# Side-chain changes in a minibinder against a Pseudomonadaceae acyl-CoA dehydrogenase

Target sequence, possibly a single domain of the enzyme: MTDLSSATHAELTFAEGILAQLRAQLPQDSRARDPLVIAAVGDLQVRLAAARALTRDSTADHEPLRQIQARLAADHARQLADELQREWLAGAPAPRQAGPTARDLRRLLGEHHLTTLD

Starting binder sequence: GEEEEEEEEAEKIVRDAVDEIFEEAEENGGFGFFFKFNYRWIGKNLIEVFSDSPVLVRAAFRVLSELAQ

Backbone model:
């Protein structure tokens, strides 16, 4: 699958949109004072920052490991965004990007580490 | 050499993420307060995201140790 970069971008764009909607709506919602809600929004922000850092830089497009790491991070952020959308926002869920599963991606990372250790 | 370059790249990735988190925290008052007082929580979440990469985890520990002084 050579579309990891496109799928990563799509998942990040969706999750960033959810974060923006949460930031616009939650200050007006008395339930947003719940420390668990504040922490979950912060967690989404951290996941997005990490995923964007993995995708930034032209070398990420040329390093298969960075592309896999970025996709895993983007999927991780998207998973939380979906949960927050269901709980706090009135939107229809968007379909996930097709492609390898997180398990498949982690297996590829493990195989690469073993090969480079040889 | 190659290992040193990989670690420098990993550190740059982690520093870029941390810089973005703190910039957004400063711009968002409520969340800025939370992150300003919970740098260990930021570290825990970053390490969790990077957990599939030993080089990124090591870089995260180095960067976060510098911030904690």
């Amino acid at each position: 699958m050579t579309d990891l970069s496109s799928a990563t971008h799509a998942e990040l764009t969706f999750a960033e949109g959810i974060l923006a909607q949460l930031r616009a709506q939650l200050p007006q919602d008395s339930r947003a004072r719940d420390p668990l809600v504040i922490a979950a929004v912060g967690d989404l922000q951290v996941r997005l920052a990490a995923a964007r850092a993995l995708t930034r830089d032209s070398t990420a497009d040329h390093e298969p490991l960075r592309q896999i790491q970025a996709r895993l991070a983007a999927d991780h952020a998207r998973q939380l965004a979906d949960e927050l959308q269901r709980e706090w926002l009135a939107g229809a869920p968007a379909p996930r990007q097709a492609g390898p599963t997180a398990r498949d991606l982690r297996r590829l990372l493990g195989e690469h580490h073993l090969t480079t250790l040889d | 050499g190659e290992e040193e370059e990989e670690e420098e790249e990993a550190e740059k990735i982690v520093r870029d993420a941390v810089d973005e988190i703190f910039e957004e925290a400063e711009e968002n008052g409520g969340f800025g307060f939370f992150f300003k007082f919970n740098y260990r929580w930021i570290g825990k979440n970053l390490i969790e995201v990077f957990s599939d990469s030993p080089v990124l985890v090591r870089a995260a520990f180095r960067v976060l140790s510098e911030l904690a002084q």

The site was largely helical. On the target, Ile38, Val41, Gly42, Val46, Ala49, Ala50, Ala53 and Leu54 formed a nonpolar strip, bordered by polar residues including Arg23, Asp43, Gln45, Arg52, Arg56, Asp57 and Arg66. The binder covered it with its first two helices and the loop between them. All structures and binding outcomes here came from computation, not experiment.

## Asp52 to Lys and Ser53 to Leu

In the loop after binder helix 2, Asp52 touched target Leu109 and formed a salt bridge with Arg106, while Ser53 hydrogen-bonded to target Gln69. Changing them to Lys and Leu was predicted to diminish binding, and the starting design remained the running best. The mutant could not be placed reliably on the target. A positive charge near Arg106 or the loss of the serine hydroxyl may have been responsible.

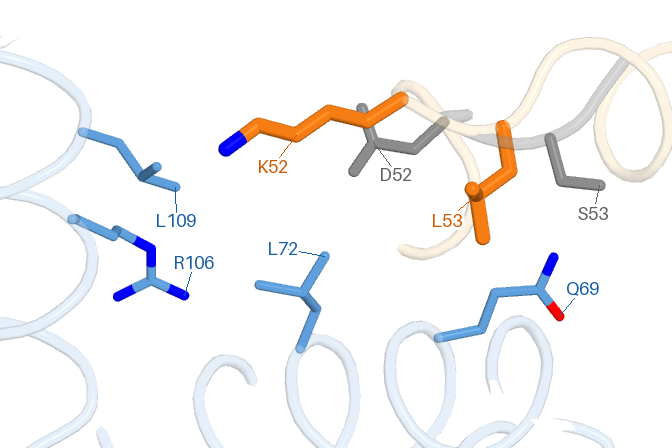
Asp52 to Lys and Ser53 to Leu near target Gln69, Arg106 and Leu109, with old side chains gray, new ones orange and target residues blue. These views use one predicted model apiece and draw its polar contacts as dashes; the text follows the consensus of the predictions, so the two can differ.

## Glu20 to Gln

Glu20, in binder helix 1, lay against target Ala49 and formed salt bridges with Arg52 and Arg56. With Gln there, the modelled interface improved, and this mutant became the running best. Gln20 rested on Ala49 and Arg52 and hydrogen-bonded to both Arg52 and the Ala49 backbone. An amide can donate a hydrogen bond where a carboxylate cannot, and it is probably cheaper to bury beside the nonpolar strip.

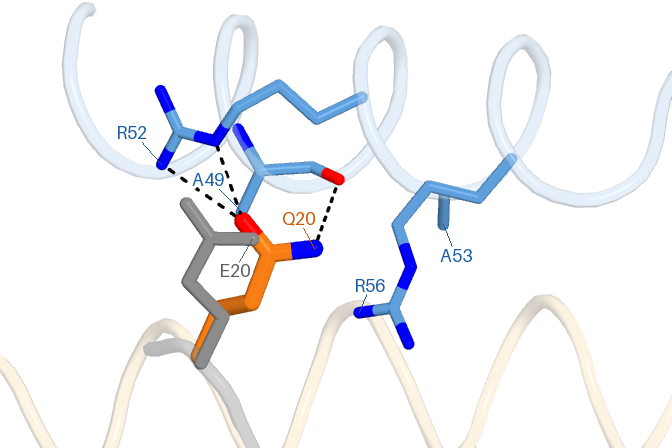
Glu20 to Gln with target Ala49, Arg52, Ala53 and Arg56.

## Glu9 to Arg and Asp52 to Gln

Binder Glu9, early in helix 1, paired with target Arg66 but also sat close to the like-charged Asp57. It became Arg, while Asp52, the partner of target Arg106, became Gln. The predicted effect was neutral, and neither change was kept. Arg9 formed salt bridges with Asp57 and Glu63 but lay near Arg66, apparently trading one repulsion for another. Gln52 lost the salt bridge, still touched Arg106 and Leu109, and made a backbone hydrogen bond with target His113.

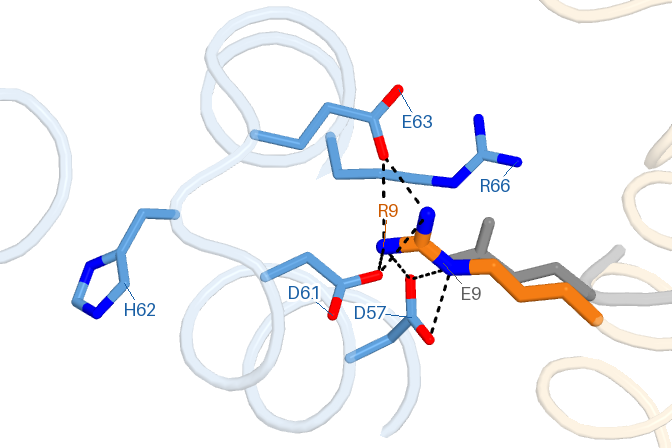
Glu9 to Arg with target Asp57, Glu63 and Arg66.

## Ala10 to Lys and Asp16 to Glu

In binder helix 1, Ala10 had no lasting contact with the target, whereas Asp16 touched target Ala53 and formed a salt bridge with Arg56. The mutant with Lys10 and Glu16 was expected to be a much weaker binder and was discarded. No dependable pose emerged, so the contacts offered no explanation, and neither change could be blamed alone.

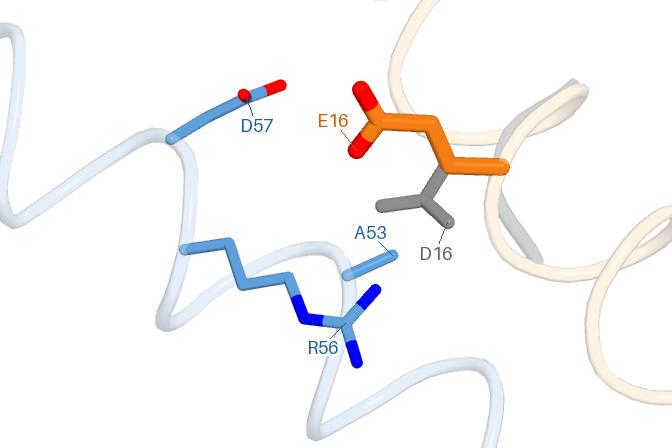
Asp16 to Glu with target Ala53, Arg56 and Asp57.

## Phe31 to Ile

From the loop between binder helices 1 and 2, Phe31 reached target Leu26, Ile38 and Gln45. Substituting Ile left predicted binding about the same, and Phe stayed. Ile31 touched Val41 instead, suggesting that this end of the site could accommodate more than one hydrophobic shape.

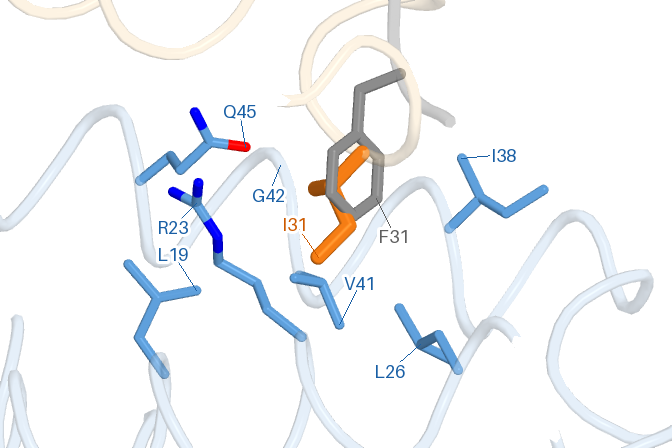
Phe31 to Ile with target Leu26, Ile38, Val41 and Gln45.

## Ile21 to Leu and Gly32 to Phe

Ile21, in binder helix 1, sat on target Val46 and Ala49, and the loop residue Gly32 made no consistent contact. Changing them to Leu and Phe was predicted to boost binding, and both entered the running best. Leu21 kept the old contacts and added Gln45, while Phe32 lay against target Arg23 and Val41. Leucine suits a helix well, and the new ring probably buried additional surface, but their separate contributions were unknown.

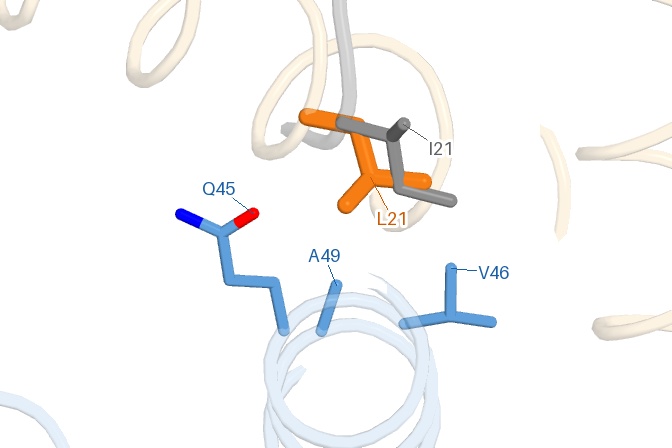
Ile21 to Leu with target Gln45, Val46 and Ala49.

## Gln20 to Ser and Leu21 to Asn

Binder Gln20 hydrogen-bonded to target Arg52 and the Ala49 backbone, and Leu21 covered Gln45, Val46 and Ala49. With Ser and Asn in their places, the modelled interface deteriorated sharply, so the running best stood. Ser20 only grazed Ala49 and Arg56. Asn21 hydrogen-bonded to Gln45 but gave up the nonpolar contacts, and binder Ala17 lost touch with Ala49. Together, the small polar residues probably left the middle of the strip poorly covered.

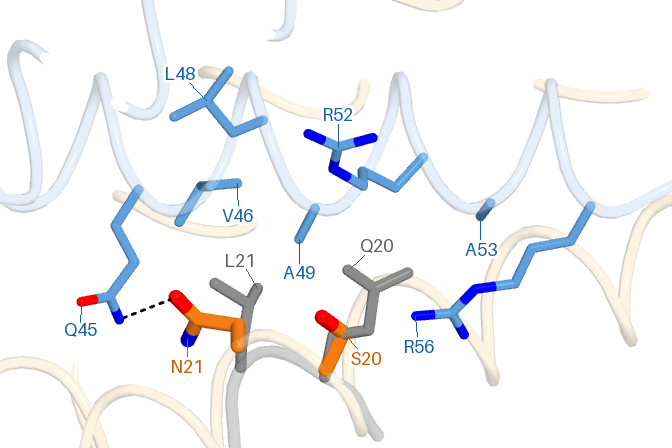
Gln20 to Ser and Leu21 to Asn with target Gln45, Val46, Ala49, Arg52 and Arg56.

## Ile13 to Asn

Ile13, in binder helix 1, nestled among target Ala53, Leu54, Asp57 and Arg66. The predicted effect of Asn was strongly negative, and Ile was retained. Asn13 touched only Leu54, and a new salt bridge from binder Lys12 to Asp57 did not compensate. This single change suggested that position 13 was a hydrophobic anchor, where an amide would shed water without finding hydrogen-bond partners.

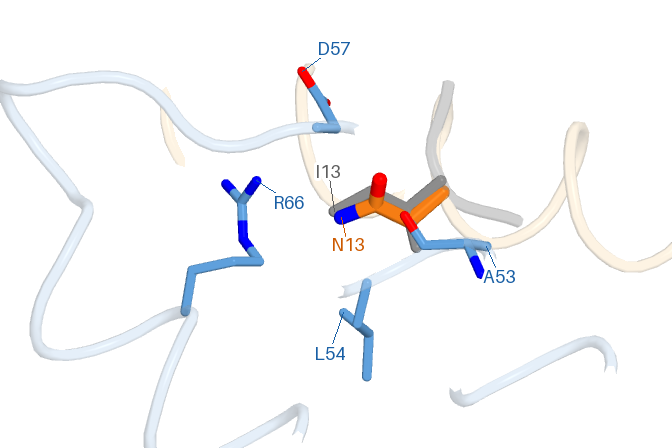
Ile13 to Asn with target Ala53, Leu54, Asp57 and Arg66.

## Glu9 to Trp

Binder Glu9 still lay between an attractive target Arg66 and a repulsive Asp57. The Trp mutant was expected to be a stronger binder and took over as the running best. Trp9 leaned on Leu54 and Arg66 and hydrogen-bonded to Asp57. Arg66 lost contact with binder Ile13 but gained a salt bridge with Glu6. Glu and Arg at position 9 had each faced a like charge, whereas the neutral indole could plausibly satisfy both neighbors, offering its face to the arginine and its NH to the aspartate.

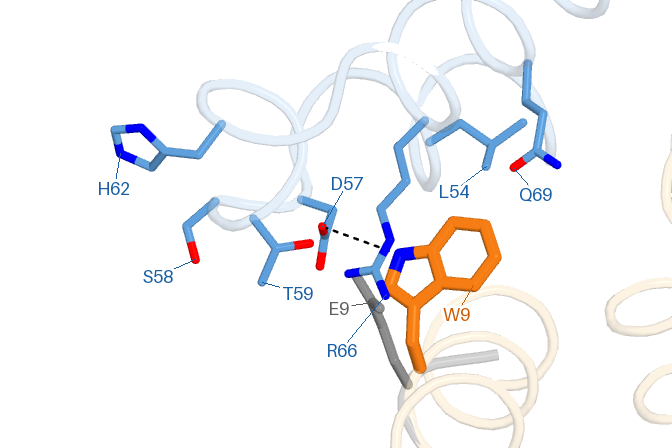
Glu9 to Trp with target Leu54, Asp57 and Arg66.

## Glu24 to Ala

Glu24, late in binder helix 1, formed a salt bridge with target Arg52. Trimming it to Ala made little difference to predicted binding, and the change was not adopted. Ala24 merely brushed Gln45, and binder Phe31 lost contact with target Leu26. The salt bridge seemed dispensable, as ion pairs exposed to water often are.

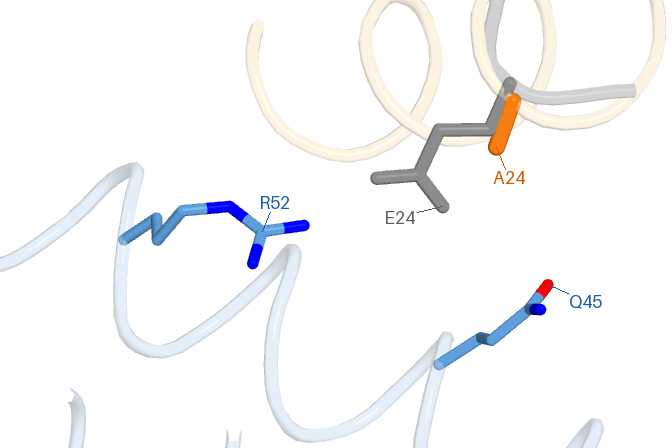
Glu24 to Ala with target Gln45 and Arg52.

## Val49 to Ile

Val49, in binder helix 2, touched target Arg47, Ala50, Ala73 and His76. With Ile, the modelled interface held steady, and Val remained. Ile49 gained Val46 but lost Ala73, while binder Trp41 slipped off target Ala39. The extra carbon appeared to redistribute the packing without improving it.

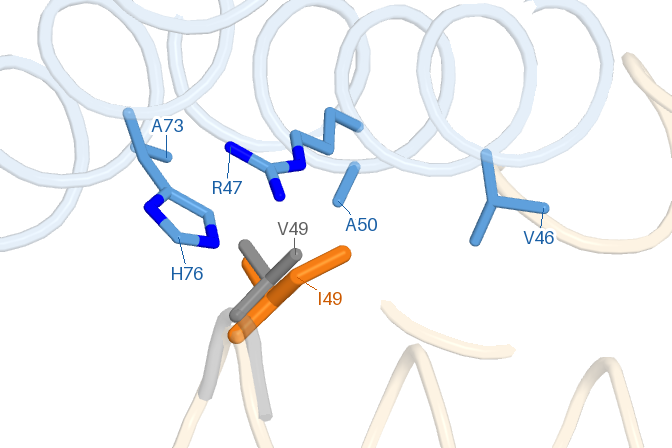
Val49 to Ile with target Val46, Arg47, Ala50, Ala73 and His76.

## Trp41 to Phe and Asn45 to Lys

In binder helix 2, Trp41 covered target Ala39, Gly42, Asp43 and Val46, and Asn45 touched Val46. The predicted effect of Phe41 with Lys45 was positive, and both were carried forward. Phe41 kept all the tryptophan's contacts except Val46. Lys45 lay across Val46 and Asp43, forming a salt bridge with the latter. Lysine's nonpolar stem and charged tip seemed well matched to that pair, although the smaller ring may also have contributed.

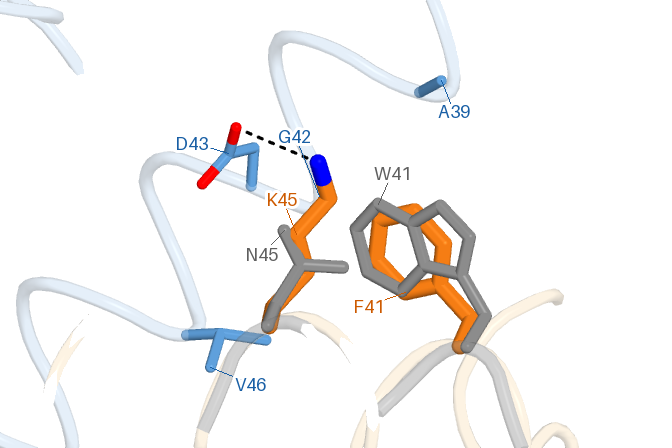
Trp41 to Phe and Asn45 to Lys with target Ala39, Gly42, Asp43 and Val46.

## Ala60 to Thr

Ala60, in binder helix 3, had no persistent contact with the target. Thr was predicted to leave binding essentially unchanged and was not kept. It stayed clear of the target too, which probably explained the indifference, although binder Val49 lost contact with target Ala50.

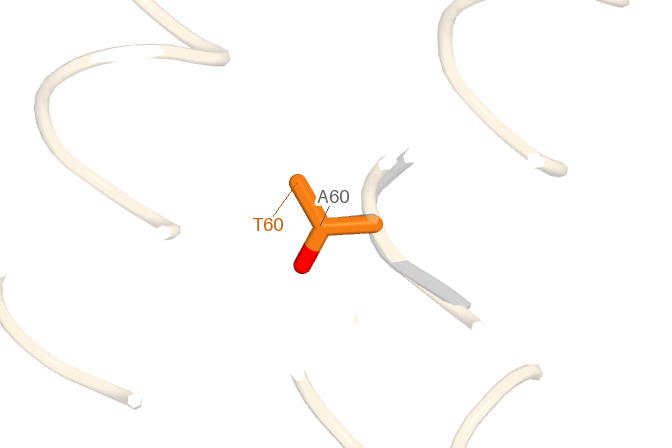
Ala60 to Thr, with no target residue near enough to be drawn.

## Glu24 to Asp

Binder Glu24, still paired with target Arg52, was shortened to Asp. This mutant was expected to bind about as well as the running best and did not replace it. Asp24 switched to a salt bridge with target Arg23 and a hydrogen bond with Gln45. Taken with the Ala result, this suggested that no particular ion pair was needed here.

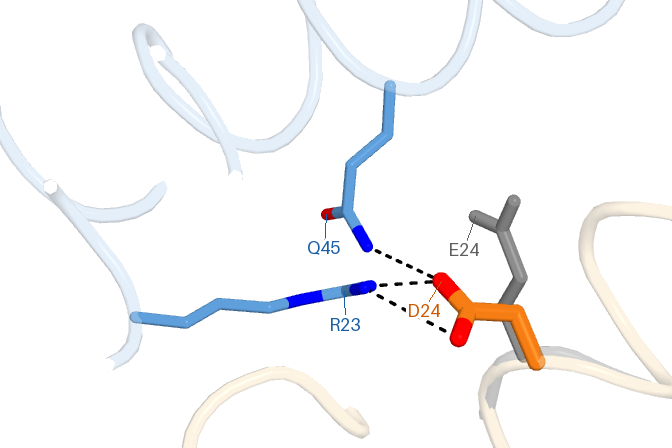
Glu24 to Asp with target Arg23 and Gln45, the old binder overlaid on the new pose.

## Leu46 to Ala and Leu56 to Phe

Leu46, in binder helix 2, pressed against target Val46, while Leu56, in helix 3, only skimmed target Leu54 and Gln69. Changing them to Ala and Phe was predicted to diminish binding greatly, and both leucines stayed. Ala46 scarcely reached the valine, although Phe56 made firmer contact with Leu54. Several other contacts shifted, and the salt bridge between binder Glu6 and target Arg66 disappeared. A cavity at position 46, crowding at position 56, or both could have unsettled the fit.

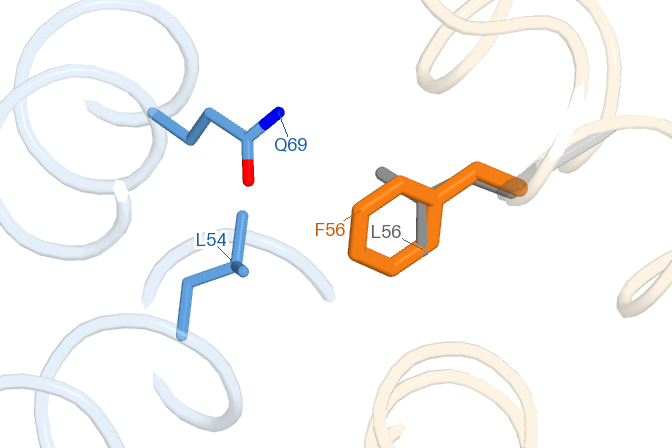
Leu56 to Phe with target Leu54 and Gln69, the old binder overlaid on the new pose.

## Val49 to Ile alongside Phe41 and Lys45

Binder Val49, now touching target Ala50, Ala73 and His76, was changed to Ile in the updated running best. The predicted effect was negligible, so Val was kept. Ile49 added Val46 and Arg47 but left His76, while binder Phe41 and Asp52 lost target Ala39 and Leu72, respectively. Gains and losses probably cancelled.

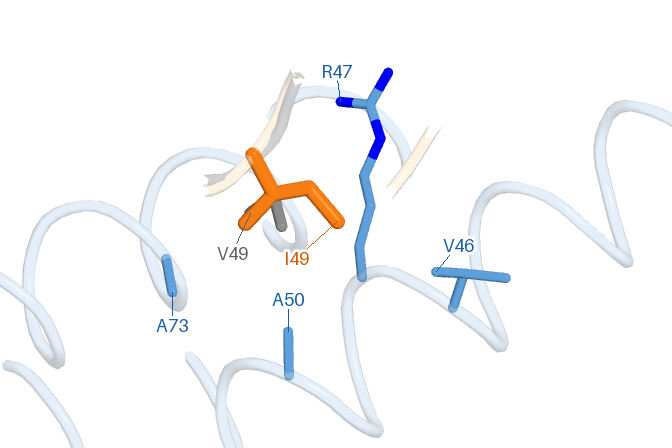
Val49 to Ile with target Val46, Arg47, Ala50 and Ala73, the old binder overlaid on the new pose.

## Glu6 to Ala

Glu6, near the start of binder helix 1, formed a salt bridge with target Arg66. With Ala, the modelled interface neither improved nor deteriorated, and the running best stood. Ala6 hardly reached Arg66, so this peripheral ion pair apparently contributed little.

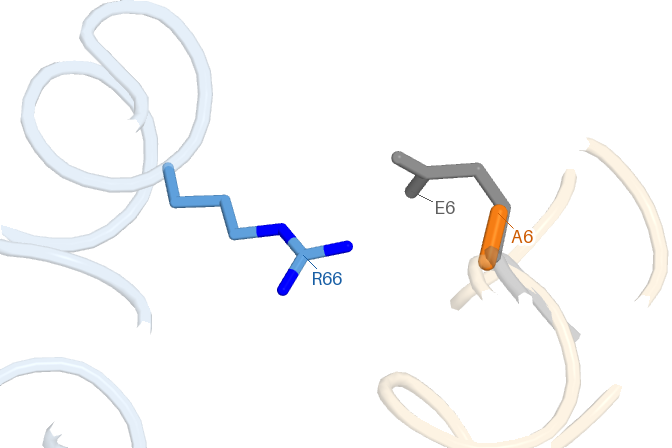
Glu6 to Ala with target Arg66.

## Asn28 to Tyr and Val49 to Ile

Asn28, at the end of binder helix 1, made glancing contact with target Arg23, and Val49 rested on target Ala50, Ala73 and His76. The mutant with Tyr28 and Ile49 was expected to be a comparable binder and was not adopted. Tyr28 settled against Arg23, and Ile49 again exchanged His76 for Val46 and Arg47. Since Ile49 alone had been neutral, the tyrosine probably added little.

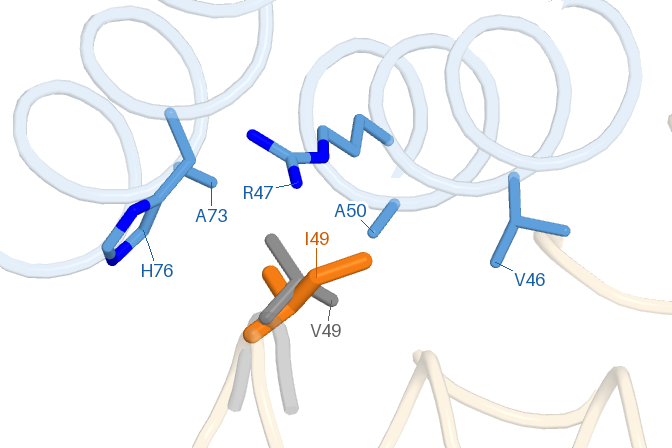
Val49 to Ile with target Val46, Arg47, Ala50, Ala73 and His76.

## The overall best design

The best design combined Glu9 to Trp, Glu20 to Gln, Ile21 to Leu, Gly32 to Phe, Trp41 to Phe and Asn45 to Lys. It was expected to be a far stronger binder than the starting design, and its interface was modelled with confidence.

Final binder sequence: GEEEEEEEWAEKIVRDAVDQLFEEAEENGGFFFFFKFNYRFIGKKLIEVFSDSPVLVRAAFRVLSELAQ

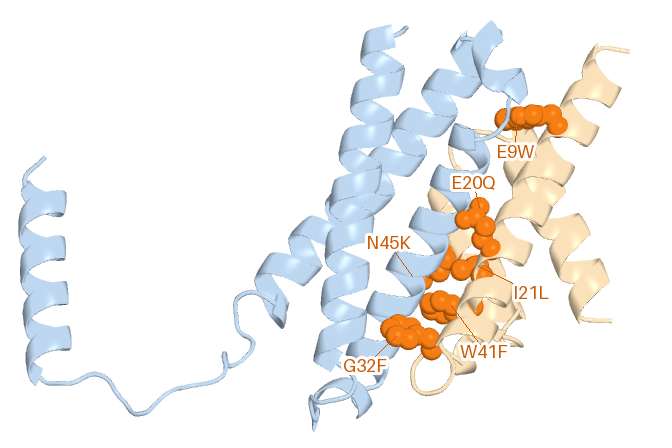
The final complex, with the target pale blue, the binder pale orange and side chains that differ from the start as orange spheres.

## What the target wants from a binder

The predictions favored continuous hydrophobic cover of the target's nonpolar strip. Binder Ile13, on target Ala53 and Leu54, was the clearest anchor. Leu21 and Leu46 around target Val46 also appeared important, though they were only changed in pairs. Binder Ala17, Val49 and Phe50 filled out the strip, and phenylalanines 31, 32, 35 and 41 covered the end around target Ile38 and Gly42.

Along the borders, the predictions favored side chains that combined packing with a polar interaction: Trp9 between target Asp57 and Arg66, Gln20 at the Ala49 backbone and Arg52, and possibly Lys45 at Asp43. The salt bridges from binder positions 6 and 24 were expendable, and positions 31 and 49 tolerated Ile.

The main thing to avoid was a small or polar replacement for a hydrophobic residue on the strip. Either charge at position 9 fared less well than Trp, and the paired changes Lys10 with Glu16 and Lys52 with Leu53 were also predicted to weaken binding.